The target was an archaeal addiction module toxin of the RelE/StbE family.

Target sequence: MSFDIVLTAESEKFIKKCDKQIRNRIIKSLRKLEKEPESGKPLTSILTGLWSLRIGGYRAIYQIKNSELIVVVIKIGHRKNVY

Starting antibody Fv, numbered sequentially along each chain: VH: QVQLQESGPGLVKPSETLSLTCTVSGGSSSGINISWGWIRQPPGKGLEWIGSIDDDGSTNYNPSLKSRVTISVDTSKNQFSLKMNSMTAADTAVYYCARLTSISFLYLGGQYTTYVEYWGQGTLVTVSS VL: QSALTQPPSVSGAPGQRVAISCTGSSANSGASNYVHWYQQLPRTAPKLLIYGTRHRPSGVPDRFSGSQSGTSASLVITGLQPEDEADYFCQSYDSSTRSSVFGTGTKVTVL

In silico complex, binder last:
């Protein structure tokens, strides 16, 4: 069962501003969620229902919509600042 | 749930301007790339996209209607509007307001699309003297 | 500019499978290849049925499915039910002109 990865405007802008090597690494890491959407870490407290994927020095916050077979990447940022 | 309600006159005379307002209520479930649109459907016929306005005020119109159409938004009232000049009998239709969602699928190079996530109930506008 | 082409009608008995084609999207236009589908029950507003070619919003039964091959997309209804009798429209989006294009519409009749 394969998911499609959907980017928010904020996530898309972040990726477009990255240099090519960083952008490609982020894209490759996000594509792993197509087959394994639960490979990240589920978040708790006020962020319950969201997930986090570590990508080197970066972190993506995402939501899994299982019935729709999509992963929505809500925000991407530097690991210390993305929450 | 997001709800959209059209309001405005149901009868417009030829050559006059149609003015419709859409009132938006309820919260957004997950739409981050949201825009507001108008679509019409002549009785017994198909759907025709009129145009849209993004949250930053950028507008995009159906080229065949562009010279006659203005879409605007009033965020303080949760409303957006359609004005269409020089109405004719061919403009008789049900007019729908819409909340549009744009999604960007992950690709090298990027690509996005837009679909209608929520439709208003529609309002019939008849152009007759 | 021009509408996407759909068959004017399709029909099936309850429990059967029907398919609706949507043609006219082009990879060469710079437009998204993704197709969206709407269901319009008699005398009601359209409702989103499928987005991004194959994705069902919450609340849409899994008997509705979508796919795409080349410039042609397909909506399939399996296990056809009387309440599926409606008009169905496809829609594409051209990001270079920021314009939506609807299909010509298909009436599904349940026999």
């Amino acid at each position: 069962m394969s998911f499609d990865i959907v980017l928010t405007a904020e996530s898309e802008k972040f990726i477009k501003k990255c240099d090519k090597q960083i952008r490609n690494r982020i894209i490759k890491s996000l594509r792993k969620l197509e087959k394994e959407p639960e490979s990240g870490k589920p978040l708790t407290s006020i962020l319950t229902g969201l997930w986090s994927l570590r990508i080197g020095g970066y972190r993506a916050i995402y939501q899994i919509k299982n019935s729709e077979l999509i992963v929505v990447v809500i925000k991407i940022g530097h690991r210390k600042n993305v929450y | 749930q997001v709800q959209l309600q059209e309001s405005g006159p149901g009868l417009v005379k030829p050559s006059e301007t149609l003015s419709l307002t859409c009132t938006v209520s309820g919260g957004s479930s997950s739409g981050i790339n949201i825009s507001w649109g108008w679509i019409r459907q002549p009785p017994g016929k198909g759907l025709e996209w009129i145009g849209s306005i993004d949250d930053d005020g950028s507008t995009n119109y159906n080229p065949s209607l562009k010279s006659r159409v203005t879409i605007s938004v009033d965020t303080s009232k949760n409303q957006f509007s359609l004005k269409m000049n020089s109405m004719t009998a061919a403009d008789t239709a049900v007019y729908y307001c819409a909340r549009l969602t744009s999604i960007s699928f992950l690709y090298l190079g990027g690509q996005y699309t837009t679909y209608v996530e929520y439709w208003g109930q529609g309002t019939l506008v008849t152009v007759s003297s | 500019q021009s509408a996407l082409t759909q068959p004017p009608s399709v029909s099936g008995a309850p429990g059967q499978r029907v398919a609706i084609s949507c043609t006219g999207s082009s990879a060469n236009s710079g437009a998204s290849n993704y197709v969206h589908w709407y269901q319009q029950l008699p005398r009601t507003a359209p409702k989103l049925l499928i987005y991004g070619t194959r994705h069902r919003p919450s609340g849409v039964p899994d008997r509705f499915s979508g796919s795409q091959s080349g410039t042609s997309a397909s909506l399939v209804i399996t296990g056809l039910q009387p309440e599926d009798e409606a008009d169905y429209f496809c829609q594409s989006y051209d990001s270079s002109t920021r314009s939506s294009v609807f299909g010509t519409g298909t009436k599904v009749t349940v026999l």

All structures and binding effects described here were inferred by computation, and none was measured.

The first step introduced heavy Phe105 to Ile, and predicted binding weakened. In the starting design, this CDR-H3 ring lay against Asp4 and Val6 on a strand of the target. With Ile, the complex could not be placed reliably, so there were no new contacts to compare. A broad ring may have covered that surface better than a short, branched side chain. The starting design remained the reference, the best design so far and the basis for the next mutation.

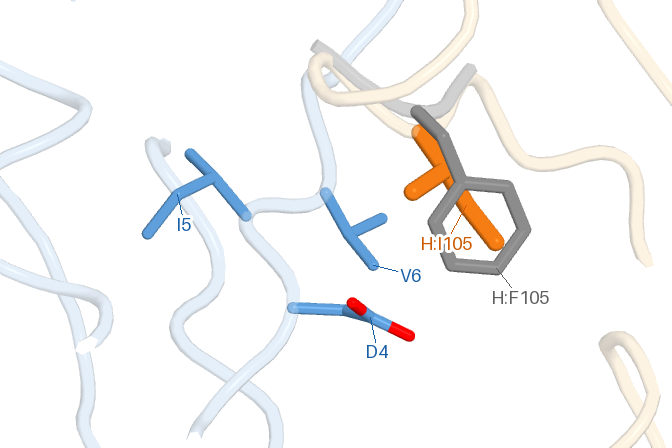
Heavy Phe105 to Ile near target Asp4, Ile5 and Val6, with the old side chain gray, the new one orange and the target's residues blue. Dashes in these pictures mark polar contacts in a single prediction; the text goes by what most predictions agree on, which may be fewer bonds.

Heavy Ser104 to Ile, when placed in the reference, shifted predicted binding favorably. The backbone of this CDR-H3 residue already formed a hydrogen bond with the backbone of target Leu7. Ile preserved that bond and added side-chain packing against Leu7 and Glu12, probably burying nonpolar surface that Ser was too small to cover. This design became the reference.

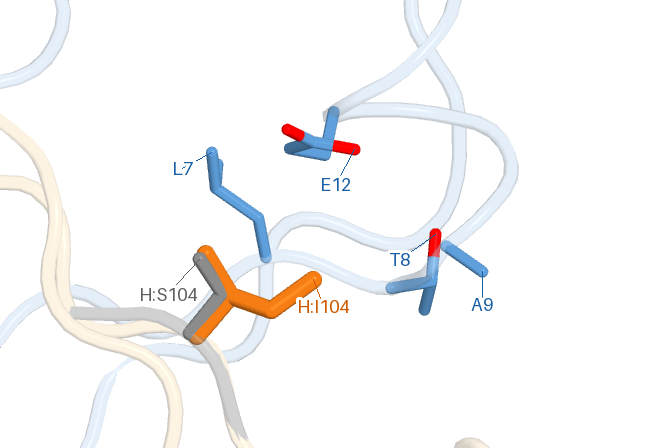
Heavy Ser104 to Ile beside target Leu7, Thr8, Ala9 and Glu12.

The next step, heavy Phe105 to Leu, was a large loss for predicted binding. The ring's contacts with target Asp4 and Val6 gave way to a complex with no dependable pose. Leu is hydrophobic too, so nonpolar character alone did not appear to replace Phe in this design. Phe105 was retained.

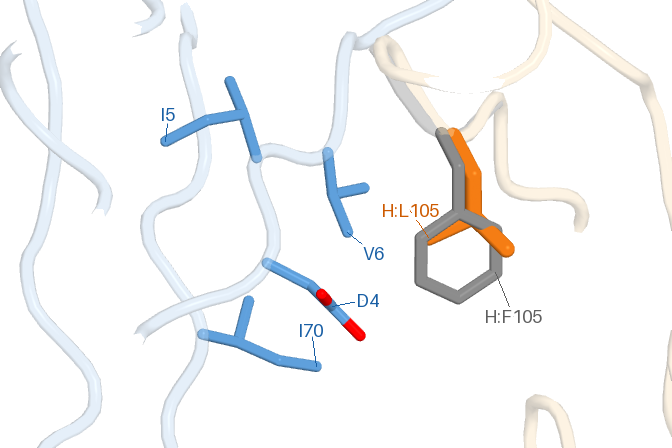
Heavy Phe105 to Leu near target Asp4, Ile5, Val6 and Ile70.

The heavy Phe105 to Ser mutation seemed to hurt modelled binding. Ser only grazed target Ile5, and the packing on Asp4 and Val6 was gone. Light Tyr51 picked up contact with target Ile70, evidently without making up the difference. Lost coverage of the strand was a plausible cause, though it did not explain why Ser cost less than Leu. The reference stood.

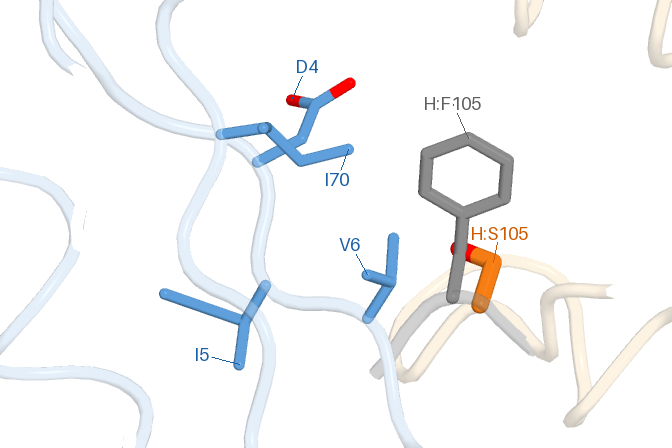
Heavy Phe105 to Ser near target Asp4, Ile5, Val6 and Ile70.

With light Ser58 to Thr introduced, predicted binding stayed about the same. This CDR-L2 residue brushed target Glu68 as Ser, and Ser67 and Glu68 as Thr, while light Tyr51 again gained packing on Ile70. An extra methyl group at the rim of the interface probably buried too little to matter, and it was not carried forward.

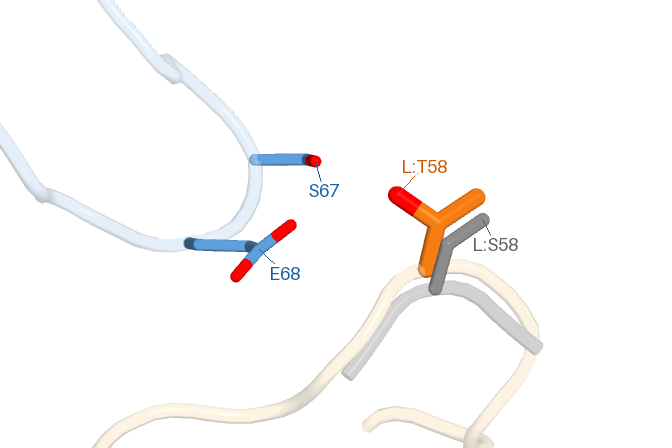
Light Ser58 to Thr beside target Ser67 and Glu68.

Light Tyr51 to Arg and light Ser58 to Asn, placed together in the reference, shifted predicted binding sharply for the worse. Tyr51, a framework residue, had hydrogen-bonded to target Glu68 and packed against it, whereas Ser58 had hardly reached it. The variant gave no trustworthy pose. Arg might seem a natural partner for Glu, but a flexible charged chain does not reproduce the surface of a ring. Losing Tyr was the likelier cause, although the step did not separate the mutations. Both were dropped.

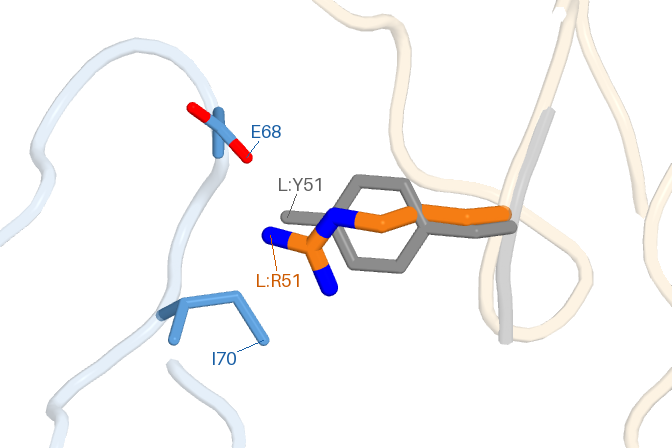
Light Tyr51 to Arg near target Glu68 and Ile70, with the variant laid onto the earlier design's pose.

Heavy Gly110 to Phe came out as a large gain for predicted binding. Gly, in CDR-H3, had made no consistent contact with the target. The new ring packed on target Leu7 and on Glu12, Ile15 and Lys16 of the adjoining helix. Nearby, heavy Tyr112 gained hydrogen bonds to Glu12 and Lys16 and packed on Glu12. Phe appeared to fill an unused patch formed by hydrophobic residues and the carbon stems of charged ones, and it may also have steadied the loop. This design became the reference.

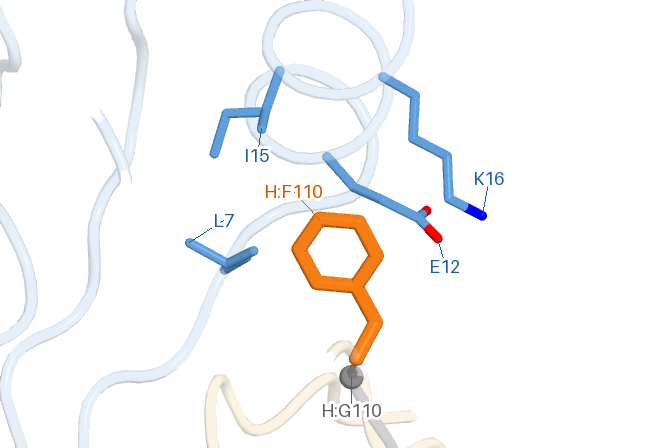
Heavy Gly110 to Phe beside target Leu7, Glu12, Ile15 and Lys16.

The combination of heavy Asn33 to Glu and heavy Phe105 to Ile seemed to do nothing to modelled binding. In CDR-H1, Asn33 had only skimmed target Leu7, Thr8 and Ala9, and Glu packed on Ala9. Ile105 kept the contact with Asp4 but lost Val6. Since the same Ile had hurt in the first step, either Glu33 compensated or the grip added by heavy Ile104 and Phe110 made the ring less critical. Neither mutation was kept.

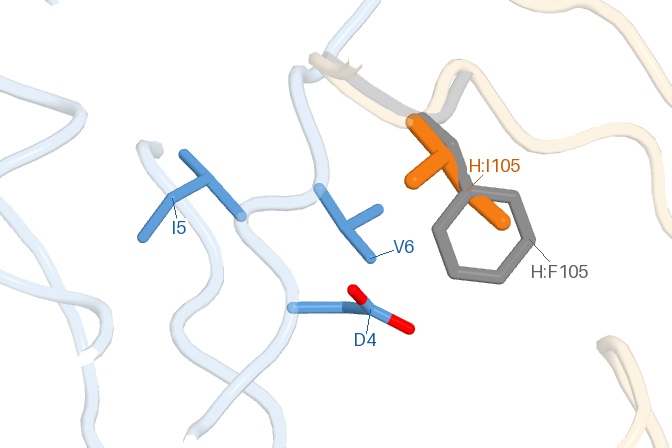
Heavy Phe105 to Ile near target Asp4, Ile5 and Val6.

When light Arg54 to Phe was introduced, predicted binding held roughly level. This CDR-L2 Arg had formed a salt bridge with target Asp4 and a hydrogen bond to the backbone of Ser2, while Phe made only a glancing contact with Asp4. Exposed polar interactions compete with water and can be worth little overall, which might explain the tolerance. The reference kept Arg54.

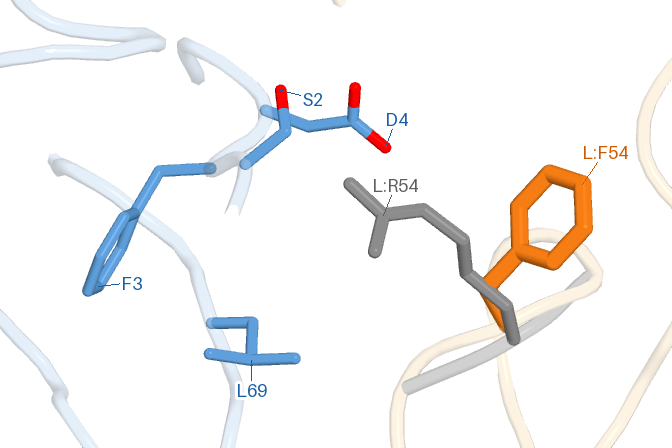
Light Arg54 to Phe near target Ser2, Phe3, Asp4 and Leu69.

Placed in the reference together, heavy Leu106 to Thr and light Arg54 to His moved predicted binding in a strongly unfavorable direction. Leu106, in CDR-H3, had packed among target Ile5, Leu7, Ile27 and Leu30, with its backbone hydrogen-bonded to the Ile5 backbone and to Arg31. Arg54 had engaged Ser2 and Asp4. No reliable pose emerged for the variant. Because position 54 had tolerated Phe, suspicion fell on the shorter, polar Thr in a hydrophobic pocket, but His could not be ruled out. Both were discarded.

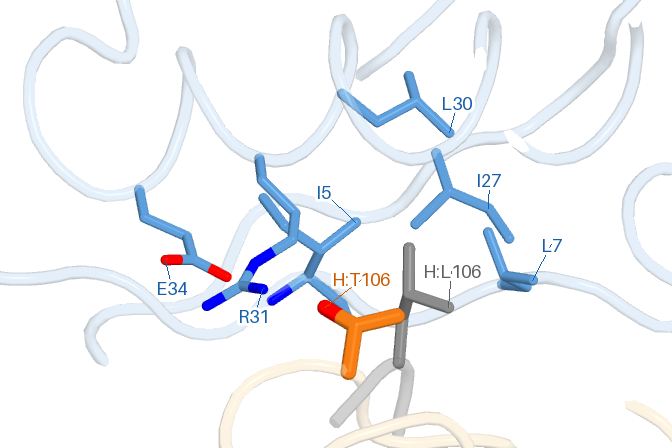
Heavy Leu106 to Thr near target Ile5, Leu7, Ile27, Leu30, Arg31 and Glu34.

Heavy Gly31 to Pro with heavy Thr101 to Ile amounted to a gain for predicted binding. Neither original residue had a lasting contact with the target. Pro31, in CDR-H1, lightly touched target Thr8, Gln63, Val72 and Ile74, and the neighboring heavy Ile32 began to pack on Val72. Ile101, in CDR-H3, still made no consistent contact. Pro may have stiffened its loop, or Ile may have supported the antibody internally, and neither could be credited alone. Both passed into the new reference.

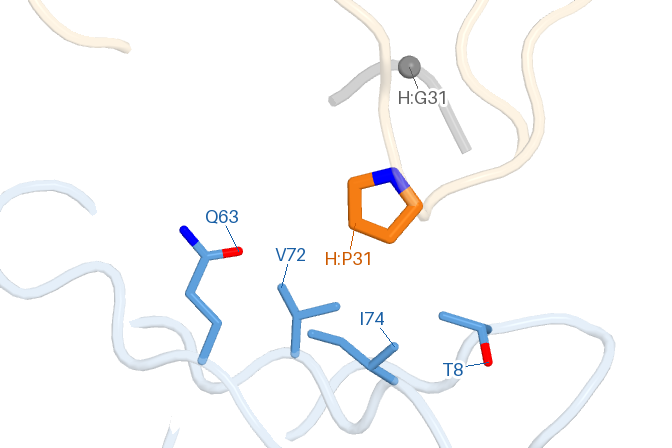
Heavy Gly31 to Pro near target Thr8, Gln63, Val72 and Ile74, with the old binder laid onto the new pose.

The heavy Ile32 to Val mutation appeared to make no real difference to computed binding. Ile had packed on target Val72, and the shorter Val merely grazed Val6 and Val72. That suggested the close Ile32 contact was a minor contributor, and perhaps not the source of the preceding gain. Ile32 stayed.

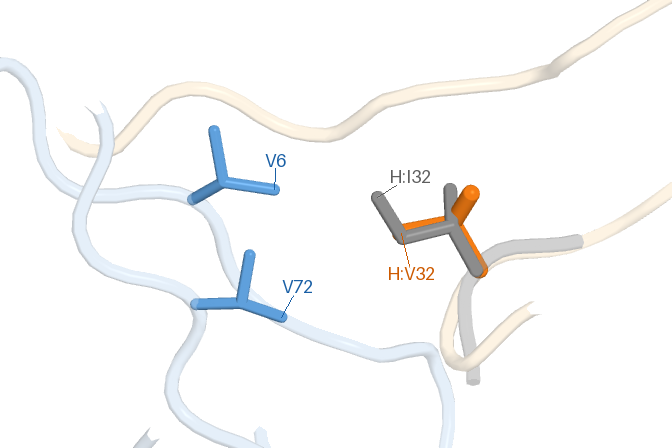
Heavy Ile32 to Val beside target Val6 and Val72.

Once heavy Ile103 to Tyr and heavy Phe110 to Trp were introduced, predicted binding weakened greatly. Both larger CDR-H3 side chains reached further: Tyr103 added target Val72 to the existing Val6 contact, and Trp110 added Ile27 to Leu7, Glu12, Ile15 and Lys16. Heavy Phe105 and light Tyr51 also gained packing on Ile70. However, heavy Leu106 lost Leu7 and Leu30, and heavy Ile32 lost Val72. The extra bulk may have unseated Leu106 from its pocket, though which mutation was responsible remained open. The reference was unchanged.

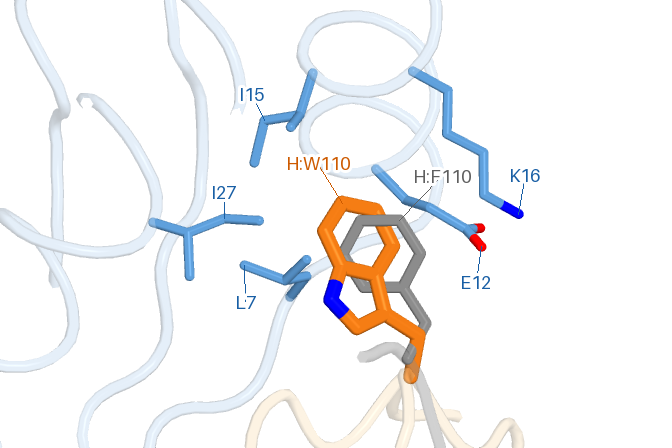
Heavy Phe110 to Trp beside target Leu7, Glu12, Ile15, Lys16 and Ile27.

Light His55 to Leu, set into the reference, produced a large unfavorable shift in predicted binding. This CDR-L2 His had hydrogen-bonded to target Asp4 and the backbone of Glu68 while packing on Asp4, Leu69 and Ile70. Leu retained only the Ile70 contact. Light Arg54 also lost its bond to the Ser2 backbone, and heavy Leu106 lost Leu7. The imidazole ring probably suited this mixed site by offering both a flat face and polar nitrogens, which Leu lacks. His55 was kept.

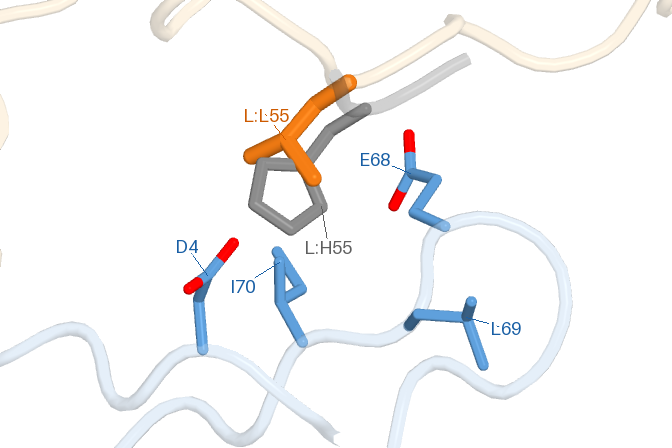
Light His55 to Leu near target Asp4, Glu68, Leu69 and Ile70.

Heavy Pro31 to Ile was a non-event for predicted binding. Ile replaced the light contacts of Pro with firmer packing on target Val72 and Ile74. The contacts did not explain why this brought no benefit, though better packing may have been offset by a more flexible loop. Pro31 remained.

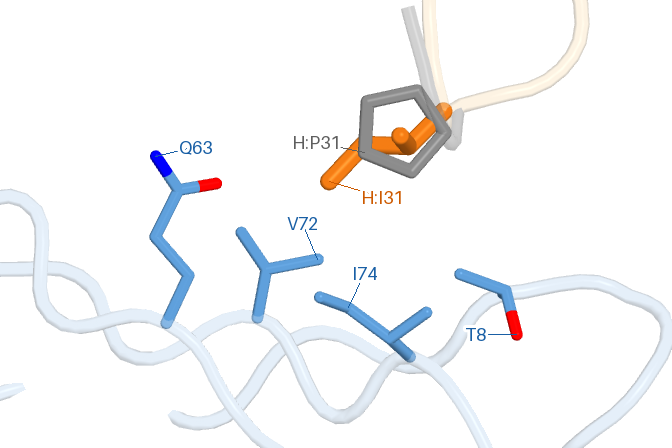
Heavy Pro31 to Ile near target Thr8, Gln63, Val72 and Ile74.

The best design overall carried heavy Gly31 to Pro, Thr101 to Ile, Ser104 to Ile and Gly110 to Phe, with the light chain unchanged. It was predicted to bind far better than the starting design, and its interface was modelled with confidence.

Final sequence: VH: QVQLQESGPGLVKPSETLSLTCTVSGGSSSPINISWGWIRQPPGKGLEWIGSIDDDGSTNYNPSLKSRVTISVDTSKNQFSLKMNSMTAADTAVYYCARLISIIFLYLGFQYTTYVEYWGQGTLVTVSS VL: QSALTQPPSVSGAPGQRVAISCTGSSANSGASNYVHWYQQLPRTAPKLLIYGTRHRPSGVPDRFSGSQSGTSASLVITGLQPEDEADYFCQSYDSSTRSSVFGTGTKVTVL

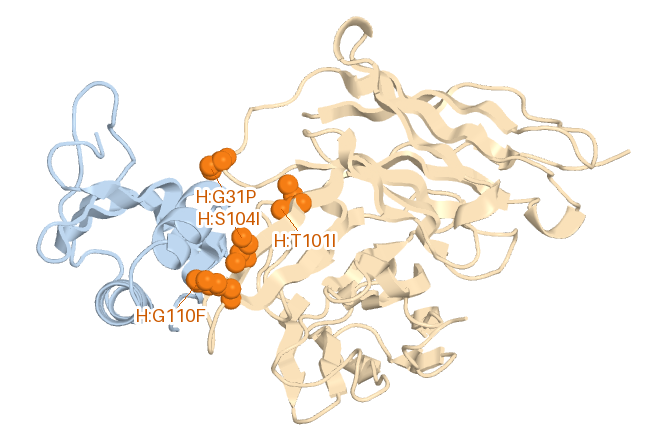
The whole final complex, with the target pale blue, the binder pale orange and the side chains that differ from the start shown as orange spheres.

Against this target, the predictions favored a CDR-H3 that paired its backbone with target Ile5 and Leu7 and surrounded that strand with hydrophobic side chains. These were heavy Ile103 on Val6, Ile104 on Leu7 and Glu12, and Leu106 in the pocket of Ile5, Leu7, Ile27 and Leu30. Phe was the safest choice at heavy 105, over Asp4 and Val6, although Ile was tolerated in a later combination. The largest gain came from Phe at heavy 110, covering Leu7, Glu12, Ile15 and Lys16, with heavy Tyr112 bonding to the charged residues beside it. Heavy Pro31 and Ile101 were favored as a pair.

On the light chain, the predictions favored rings that could also hydrogen-bond: His55 between target Asp4 and Glu68 and, less certainly, Tyr51 at Glu68. Light 54 and 58 and heavy 31 and 32 tolerated the single substitutions tried, without benefit. The changes to avoid were Leu or Ser at heavy 105, Leu at light 55, and the combinations that put Thr at heavy 106, put Arg at light 51, or enlarged heavy 103 and 110 together.